Interviewer: The target is the polymerase nucleotidyl transferase domain-containing protein from Pyrodictium.

Target sequence: MGSEKDLESCIAGELGRAAKSIAVLLEAARRLTHASTLWETFEWQRAKRIIAQSIASCLCRILGCRVYMTDLHGGEPSTGLGDKDIDLIIDCPQGPNPSSLEGVAERLAAGMLRSLLGDSPYRVLGVPNIVEVHEASEFLFKKYLERGAPYVARLC

Starting minibinder: MLKEEIEELKIYILRVAKRIKYLKKNGPKSKETEAEIERLEAEKHRSNDELYELEDKLEEEEAQ

Modelled complex:
Amino acid sequence: MGSEKDLESCIAGELGRAAKSIAVLLEAARRLTHASTLWETFEWQRAKRIIAQSIASCLCRILGCRVYMTDLHGGEPSTGLGDKDIDLIIDCPQGPNPSSLEGVAERLAAGMLRSLLGDSPYRVLGVPNIVEVHEASEFLFKKYLERGAPYVARLC
Amino acid sequence: MLKEEIEELKIYILRVAKRIKYLKKNGPKSKETEAEIERLEAEKHRSNDELYELEDKLEEEEAQ
Repeated sequence: MGSEKDLESCIAGELGRAAKSIAVLLEAARRLTHASTLWETFEWQRAKRIIAQSIASCLCRILGCRVYMTDLHGGEPSTGLGDKDIDLIIDCPQGPNPSSLEGVAERLAAGMLRSLLGDSPYRVLGVPNIVEVHEASEFLFKKYLERGAPYVARLC
Repeated sequence: MLKEEIEELKIYILRVAKRIKYLKKNGPKSKETEAEIERLEAEKHRSNDELYELEDKLEEEEAQ
């Protein structure tokens, strides 16, 4: 109960500290616009990485997780600069349900992005979720971790 | 100099990504093509990691 509120506060704080940098990146991405391809910019991929790192640092610090980010979908890396959304793989010996973590991270990340974009991030990016959180013990994600770098990056 | 390195790396990453896309769409279905794609995917990801490090470094320098 207390650790869940600490986690939410940590993620909100980390995202808050990163918001200005992310806003600059999003504005730069818009200037490179063809309206169809925000996610196909280096600026979005960097903003995505910063958001992922902000969430991961809190999971590691507060819950003692190992946290990874993957570009693999169905066993295949993305063919462009990267995916539209964030896929985290977590290994938390005493952590709560990944669905609970996903919900907190999603609400906070989507809220920040909505504020910075002035529009729904789901509509802008064309995705159902900004952040997905997966357990390292699940068969598919265990396979991804075995494949390792460079297709899976450890965040903390 | 750091800004120039970042731009050169971005150009390189785009070329690698384009080559991967070309091979996946138009390359022969062979073990040799699959191996080249895997090599290029690894190179792309390694280069992306380097790019993130350089961008972090630039951000720190400009904050001072």

Designer: All structures and binding effects here are computed and await experimental testing.

Interviewer: The binder's Glu38 makes a backbone hydrogen bond with the target's Tyr151. Is glutamate 38 to aspartate likely to hurt?

Designer: No, predicted binding stays about the same. Asp38 only grazes Tyr151, so that bond seems dispensable. The starting design remains the template.

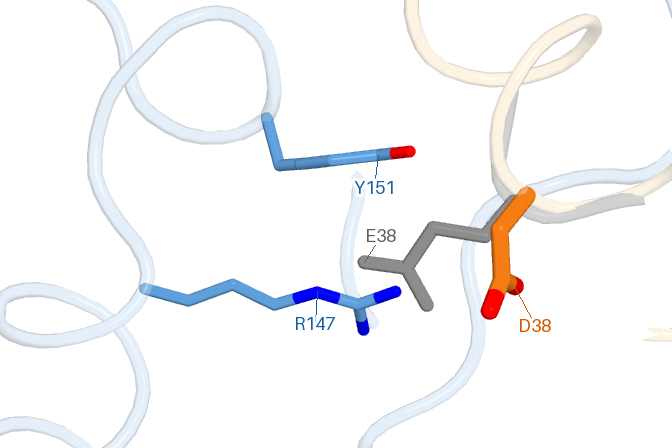
Glutamate 38 to aspartate near the target's Arg147 and Tyr151, with the old side chain gray, the new orange and target residues blue. In every panel, a dashed line is a polar contact in that particular model; some don't hold up in repeat predictions, and the text doesn't count them.

Interviewer: Lys44 hydrogen-bonds to the target's backbone at Ser78 and Gly80. Which way does lysine 44 to tyrosine move binding?

Designer: Downward, in the prediction, with no reliable placement of the binder. A rigid ring probably cannot reach that loop's backbone as lysine's flexible amine does.

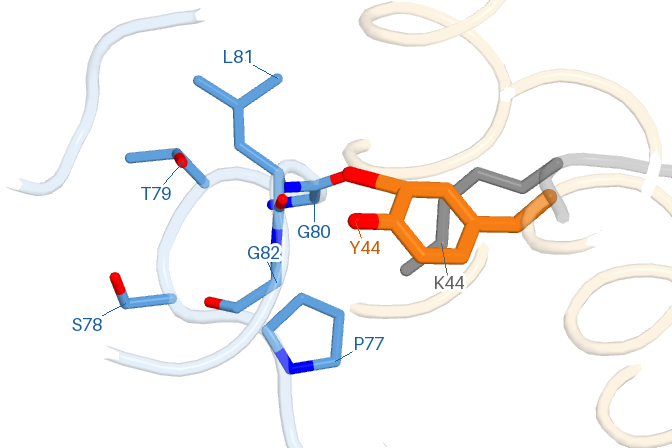
Lysine 44 to tyrosine beside target residues Pro77 through Gly82.

Interviewer: Leu51 rests against the target's Phe42. Before I order leucine 51 to alanine, does it hurt?

Designer: Yes, predicted binding suffers badly, and the binder's position becomes uncertain. Alanine is probably too small to cover the ring.

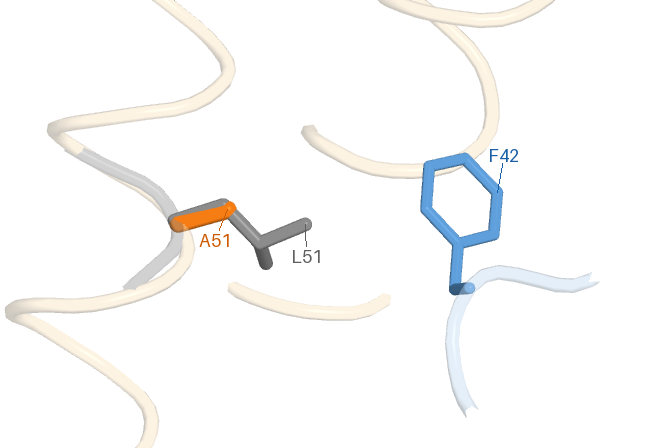
Leucine 51 to alanine, overlaid on the template's pose, by the target's Phe42.

Interviewer: Back to Glu38 and its bond with the target's Tyr151. Does glutamate 38 to tyrosine tighten or loosen binding?

Designer: Seemingly neither, in the model. Tyr38 lies against the target's Arg147 and Tyr151 and hydrogen-bonds to Ala149's backbone, while the binder's Ala17 meets the target's Gly80. However, Glu41 leaves the target's Pro77, and Lys44 loses the target's Ser78. Gains and losses may cancel, and the template stands.

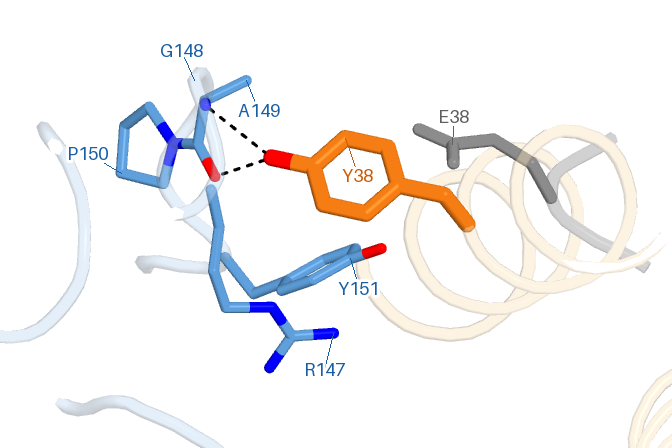
Glutamate 38 to tyrosine beside target residues Arg147 through Tyr151.

Interviewer: Glu41 leans on the target's Pro77 and Tyr151. Is glutamate 41 to aspartate favourable?

Designer: It is predicted to be neutral and isn't kept. Asp41 retains only Pro77, suggesting that reaching Tyr151 from here matters little.

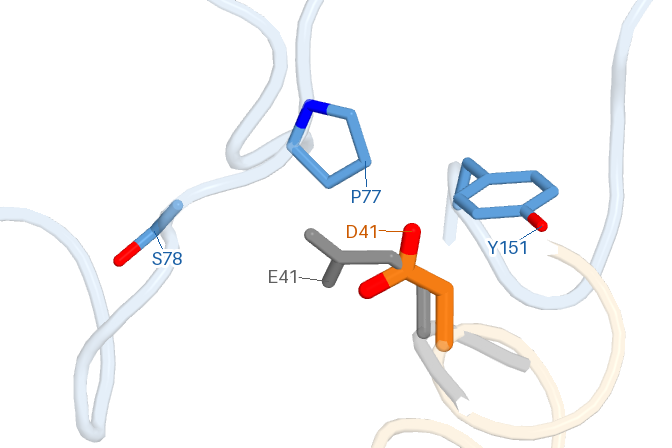
Glutamate 41 to aspartate near the target's Pro77, Ser78 and Tyr151.

Interviewer: Lys10 lies against the target's Phe42. Would lysine 10 to tyrosine harm the interaction?

Designer: Yes, it is expected to do severe harm, and no dependable complex emerges. Lysine's slender carbon chain may fit where a ring crowds.

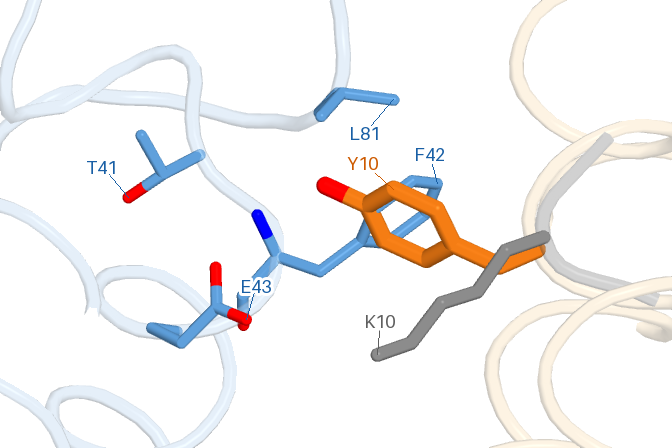
Lysine 10 to tyrosine, overlaid on the template's pose, near the target's Thr41, Phe42, Glu43 and Leu81.

Interviewer: His45 hydrogen-bonds to the target's Asp71 and touches Pro150 and Tyr151. Where does histidine 45 to serine take binding?

Designer: Steeply down, by prediction, leaving the docking in doubt. Serine can hydrogen-bond too, but presumably lacks the reach and flat surface these neighbours need.

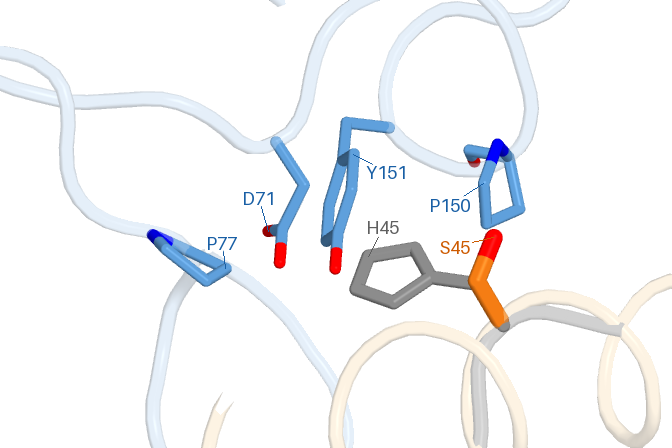
Histidine 45 to serine, overlaid on the template's pose, near the target's Asp71, Pro77, Pro150 and Tyr151.

Interviewer: Take Leu51 again, against the target's Phe42. If I order leucine 51 to phenylalanine, does binding suffer?

Designer: Yes, heavily in the model, which cannot seat the binder convincingly. Since both larger and smaller side chains fare poorly, shape probably matters as much as hydrophobicity.

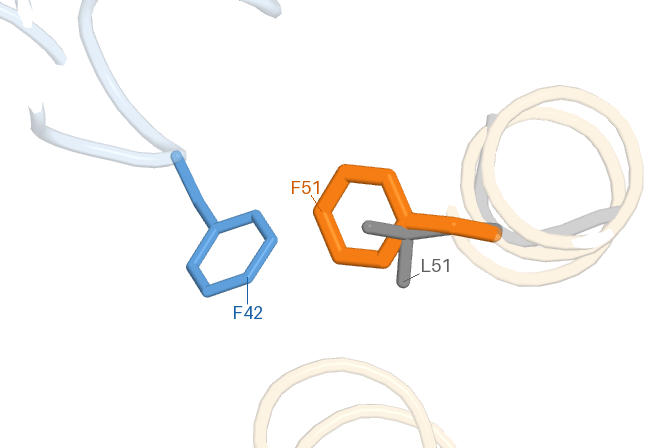
Leucine 51 to phenylalanine, overlaid on the template's pose, by the target's Phe42.

Interviewer: Leu14 contacts the target's Phe42 and Leu81. Is binding tighter or looser with leucine 14 to asparagine?

Designer: Looser, by the look of the prediction, with no settled arrangement. A polar amide likely suits this oily patch poorly.

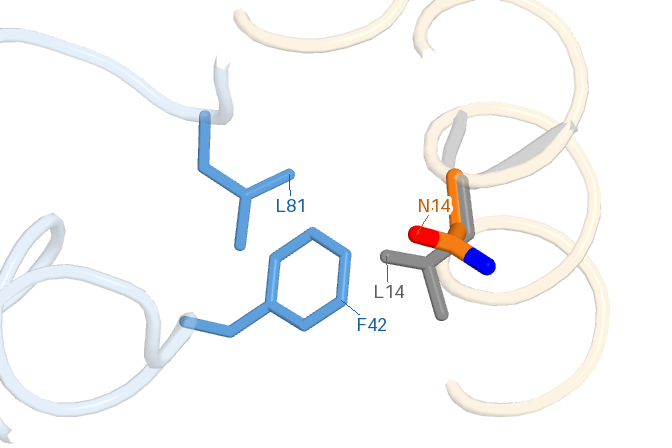
Leucine 14 to asparagine, overlaid on the template's pose, near the target's Phe42 and Leu81.

Interviewer: At that same contact, is leucine 14 to proline favourable?

Designer: No, it is predicted to be very unfavourable, and the placement is unreliable. Besides removing leucine's hydrophobic reach, proline probably distorts the binder's first helix.

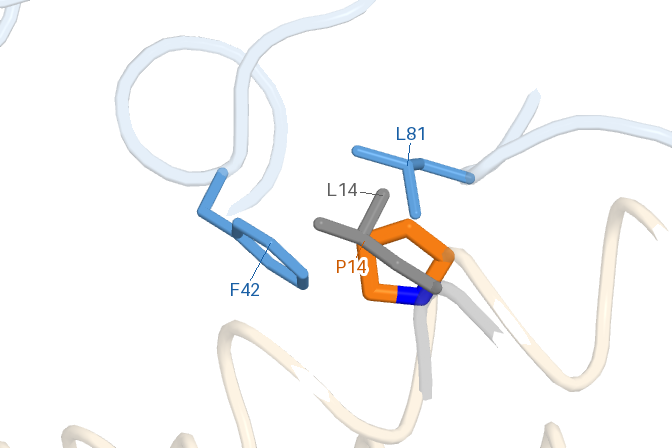
Leucine 14 to proline, overlaid on the template's pose, near the target's Phe42 and Leu81.

Interviewer: Tyr52 sits against the target's Arg49. Is tyrosine 52 to phenylalanine likely to hurt?

Designer: No, it should help, according to the model, and this design becomes the template. Phe52 keeps Arg49 and adds the target's Gln45. Without the hydroxyl, the ring may settle better along their carbon chains.

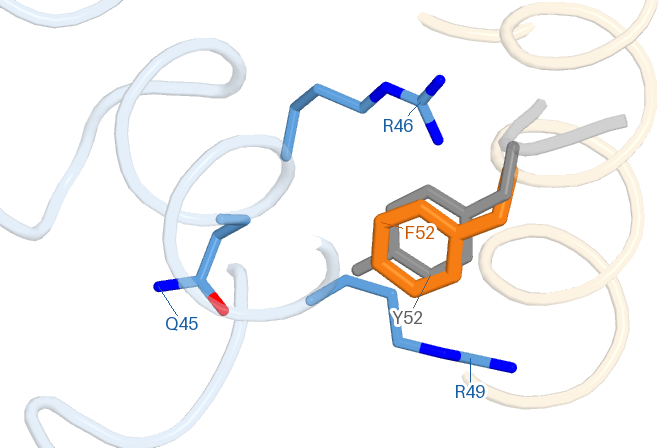
Tyrosine 52 to phenylalanine near the target's Gln45, Arg46 and Arg49.

Interviewer: Leu51 still meets the target's Phe42. In which direction does leucine 51 to glycine shift binding?

Designer: Predicted binding falls sharply, with no trustworthy fit. Glycine removes the side chain and may destabilize the helix, again suggesting a need for leucine's shape.

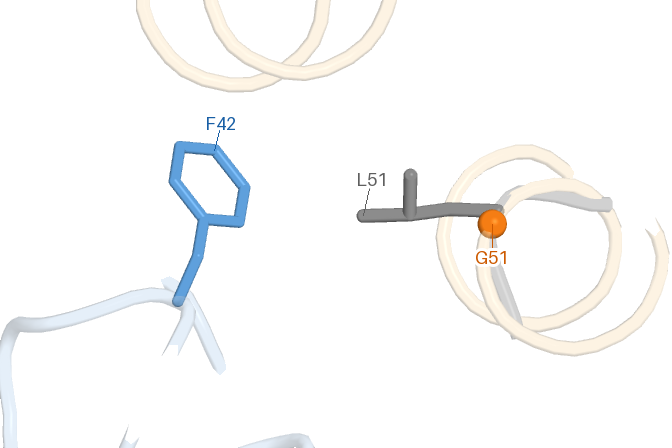
Leucine 51 to glycine, overlaid on the template's pose, by the target's Phe42.

Interviewer: Asp56 forms a salt bridge with the target's Arg46. Before aspartate 56 to glutamate goes on the order sheet, does it hurt?

Designer: Yes, modelled binding suffers. Glu56 scarcely reaches Arg46, and Phe52 loses the target's Gln45. The charge is unchanged, so the extra length probably misplaces it.

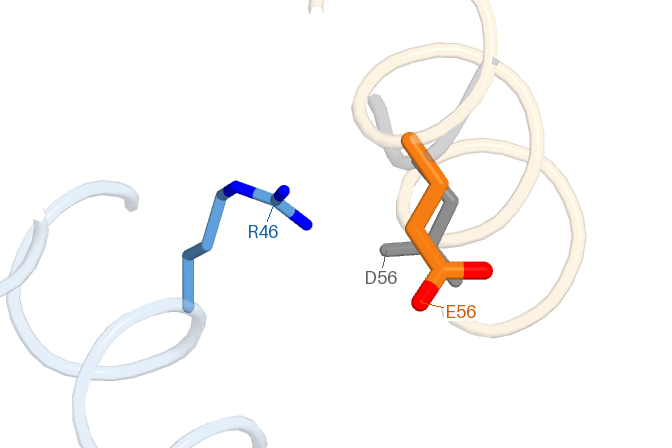
Aspartate 56 to glutamate by the target's Arg46.

Interviewer: The binder's Asp49 only brushes the target's Arg49 and Pro150. Does aspartate 49 to glutamate tighten or loosen binding?

Designer: The prediction is tighter, so this becomes the template. Glu49 forms a salt bridge with Arg49 and touches the target's Ala153, likely thanks to its longer reach. His45 gains the target's Val152 but loses its bond to Asp71. The binder's Leu14 also leaves the target's Leu81, and Ala42 loses a backbone bond to the target's Tyr151.

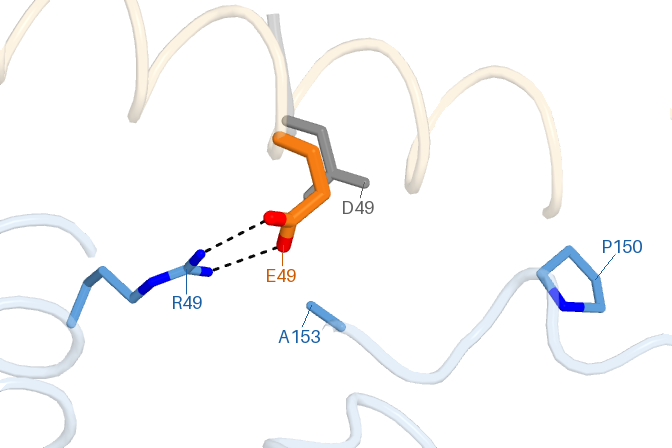
Aspartate 49 to glutamate near the target's Arg49, Pro150 and Ala153.

Interviewer: Glu59 hydrogen-bonds to the target's Ser21 and pairs with Arg46. Is glutamate 59 to tryptophan favourable?

Designer: No, it is computed to be unfavourable. Trp59 rests on Ser21 but makes neither polar link, and packing apparently cannot compensate.

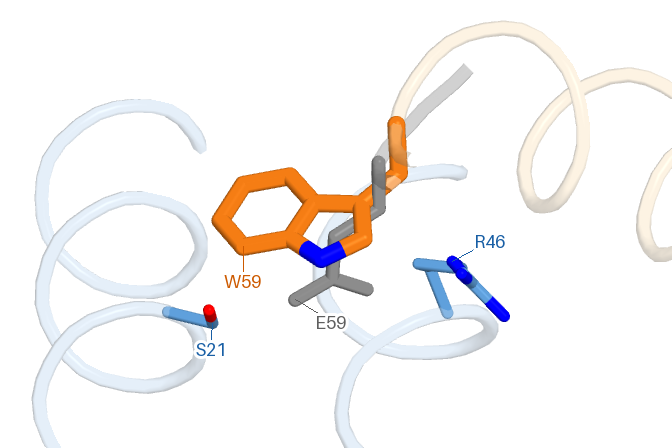
Glutamate 59 to tryptophan near the target's Ser21 and Arg46.

Interviewer: Glu55 lies along the target's Arg46 and forms a salt bridge with it. Would glutamate 55 to arginine hurt?

Designer: Yes, the predicted harm is large, and the binder finds no credible position. Attraction to Arg46 presumably becomes repulsion.

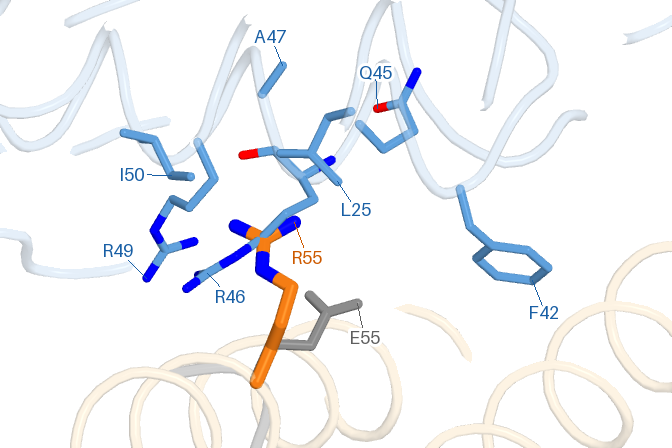
Glutamate 55 to arginine, overlaid on the template's pose, near target residues including Phe42, Arg46 and Arg49.

Interviewer: The binder's Glu49 pairs with the target's Arg49 and touches Ala153. Which way does glutamate 49 to lysine send binding?

Designer: Far downward, in the model. Lys49 keeps Ala153 and hydrogen-bonds to the target's Val152 backbone, while Asp56 picks up Arg49. The binder's Ala42, His45 and Glu59 lose the target's Pro150, Val152 and Ser21, respectively. This position seems to need negative charge as well as length.

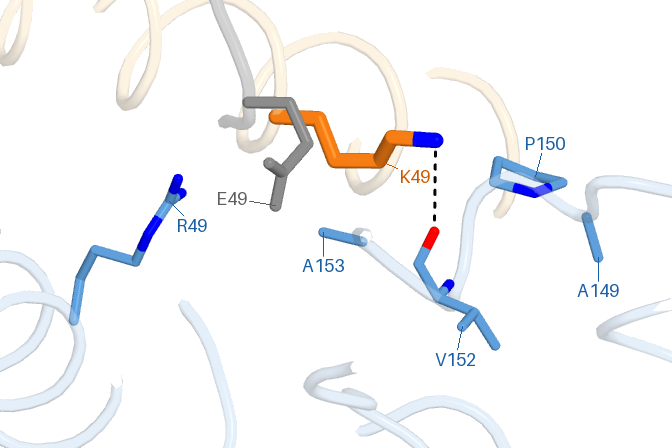
Glutamate 49 to lysine near the target's Arg49, Ala149, Pro150, Val152 and Ala153.

Interviewer: Asn48 makes only glancing contact with the target's Leu81. If I order asparagine 48 to phenylalanine, does it hurt?

Designer: No, it is predicted to help, and it is kept. Phe48 nestles against the target's Phe42, Gln45 and Leu81, probably filling a largely hydrophobic space that asparagine leaves open.

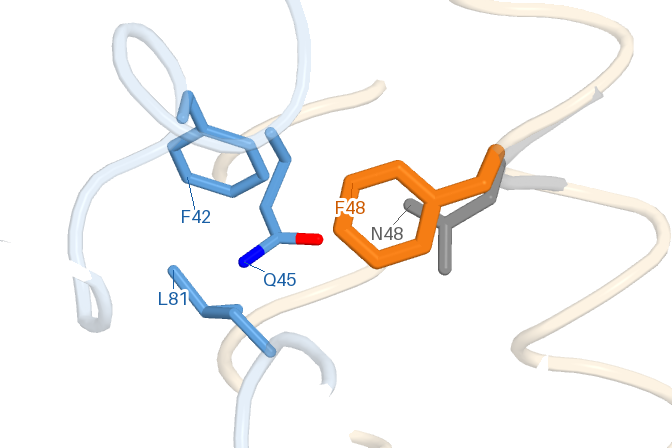
Asparagine 48 to phenylalanine near the target's Phe42, Gln45 and Leu81.

Interviewer: Which design is best overall?

Designer: The one combining tyrosine 52 to phenylalanine, aspartate 49 to glutamate and asparagine 48 to phenylalanine. Its predicted binding is far better than the starting design's, with a confidently modelled interface.

Final sequence: MLKEEIEELKIYILRVAKRIKYLKKNGPKSKETEAEIERLEAEKHRSFEELFELEDKLEEEEAQ

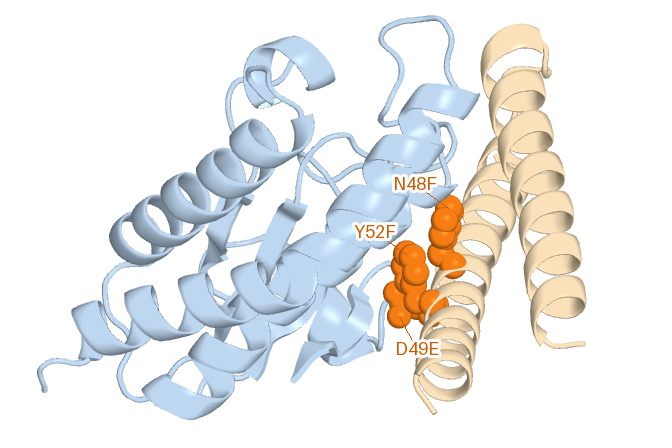
The final complex, with the target pale blue, the binder pale orange and the changed side chains as orange spheres.

Interviewer: What does this target want from a binder?

Designer: The predictions favour a close-fitting hydrophobic cover over the target's Phe42, made from the binder's Ile13, Leu14, Phe48, Leu51 and the carbon chain of Lys10. They also favour Phe52 lying along the target's Gln45, Arg46 and Arg49.

The target's arginines call for acids of suitable length: Glu49 for Arg49, and Glu55, Asp56 and Glu59 for Arg46. Along the target's loops, the predictions favour the binder's Lys44 bonding to the backbone of Ser78 and Gly80, and the binder's His45 against Pro150, Tyr151 and Val152. Binder positions 38 and 41 tolerate the edits tried.

They argue against positive charge at binder positions 49 and 55, aromatic rings at 10, 44, 51 and 59, small side chains at 45 and 51, asparagine or proline at 14, and a longer acid at 56.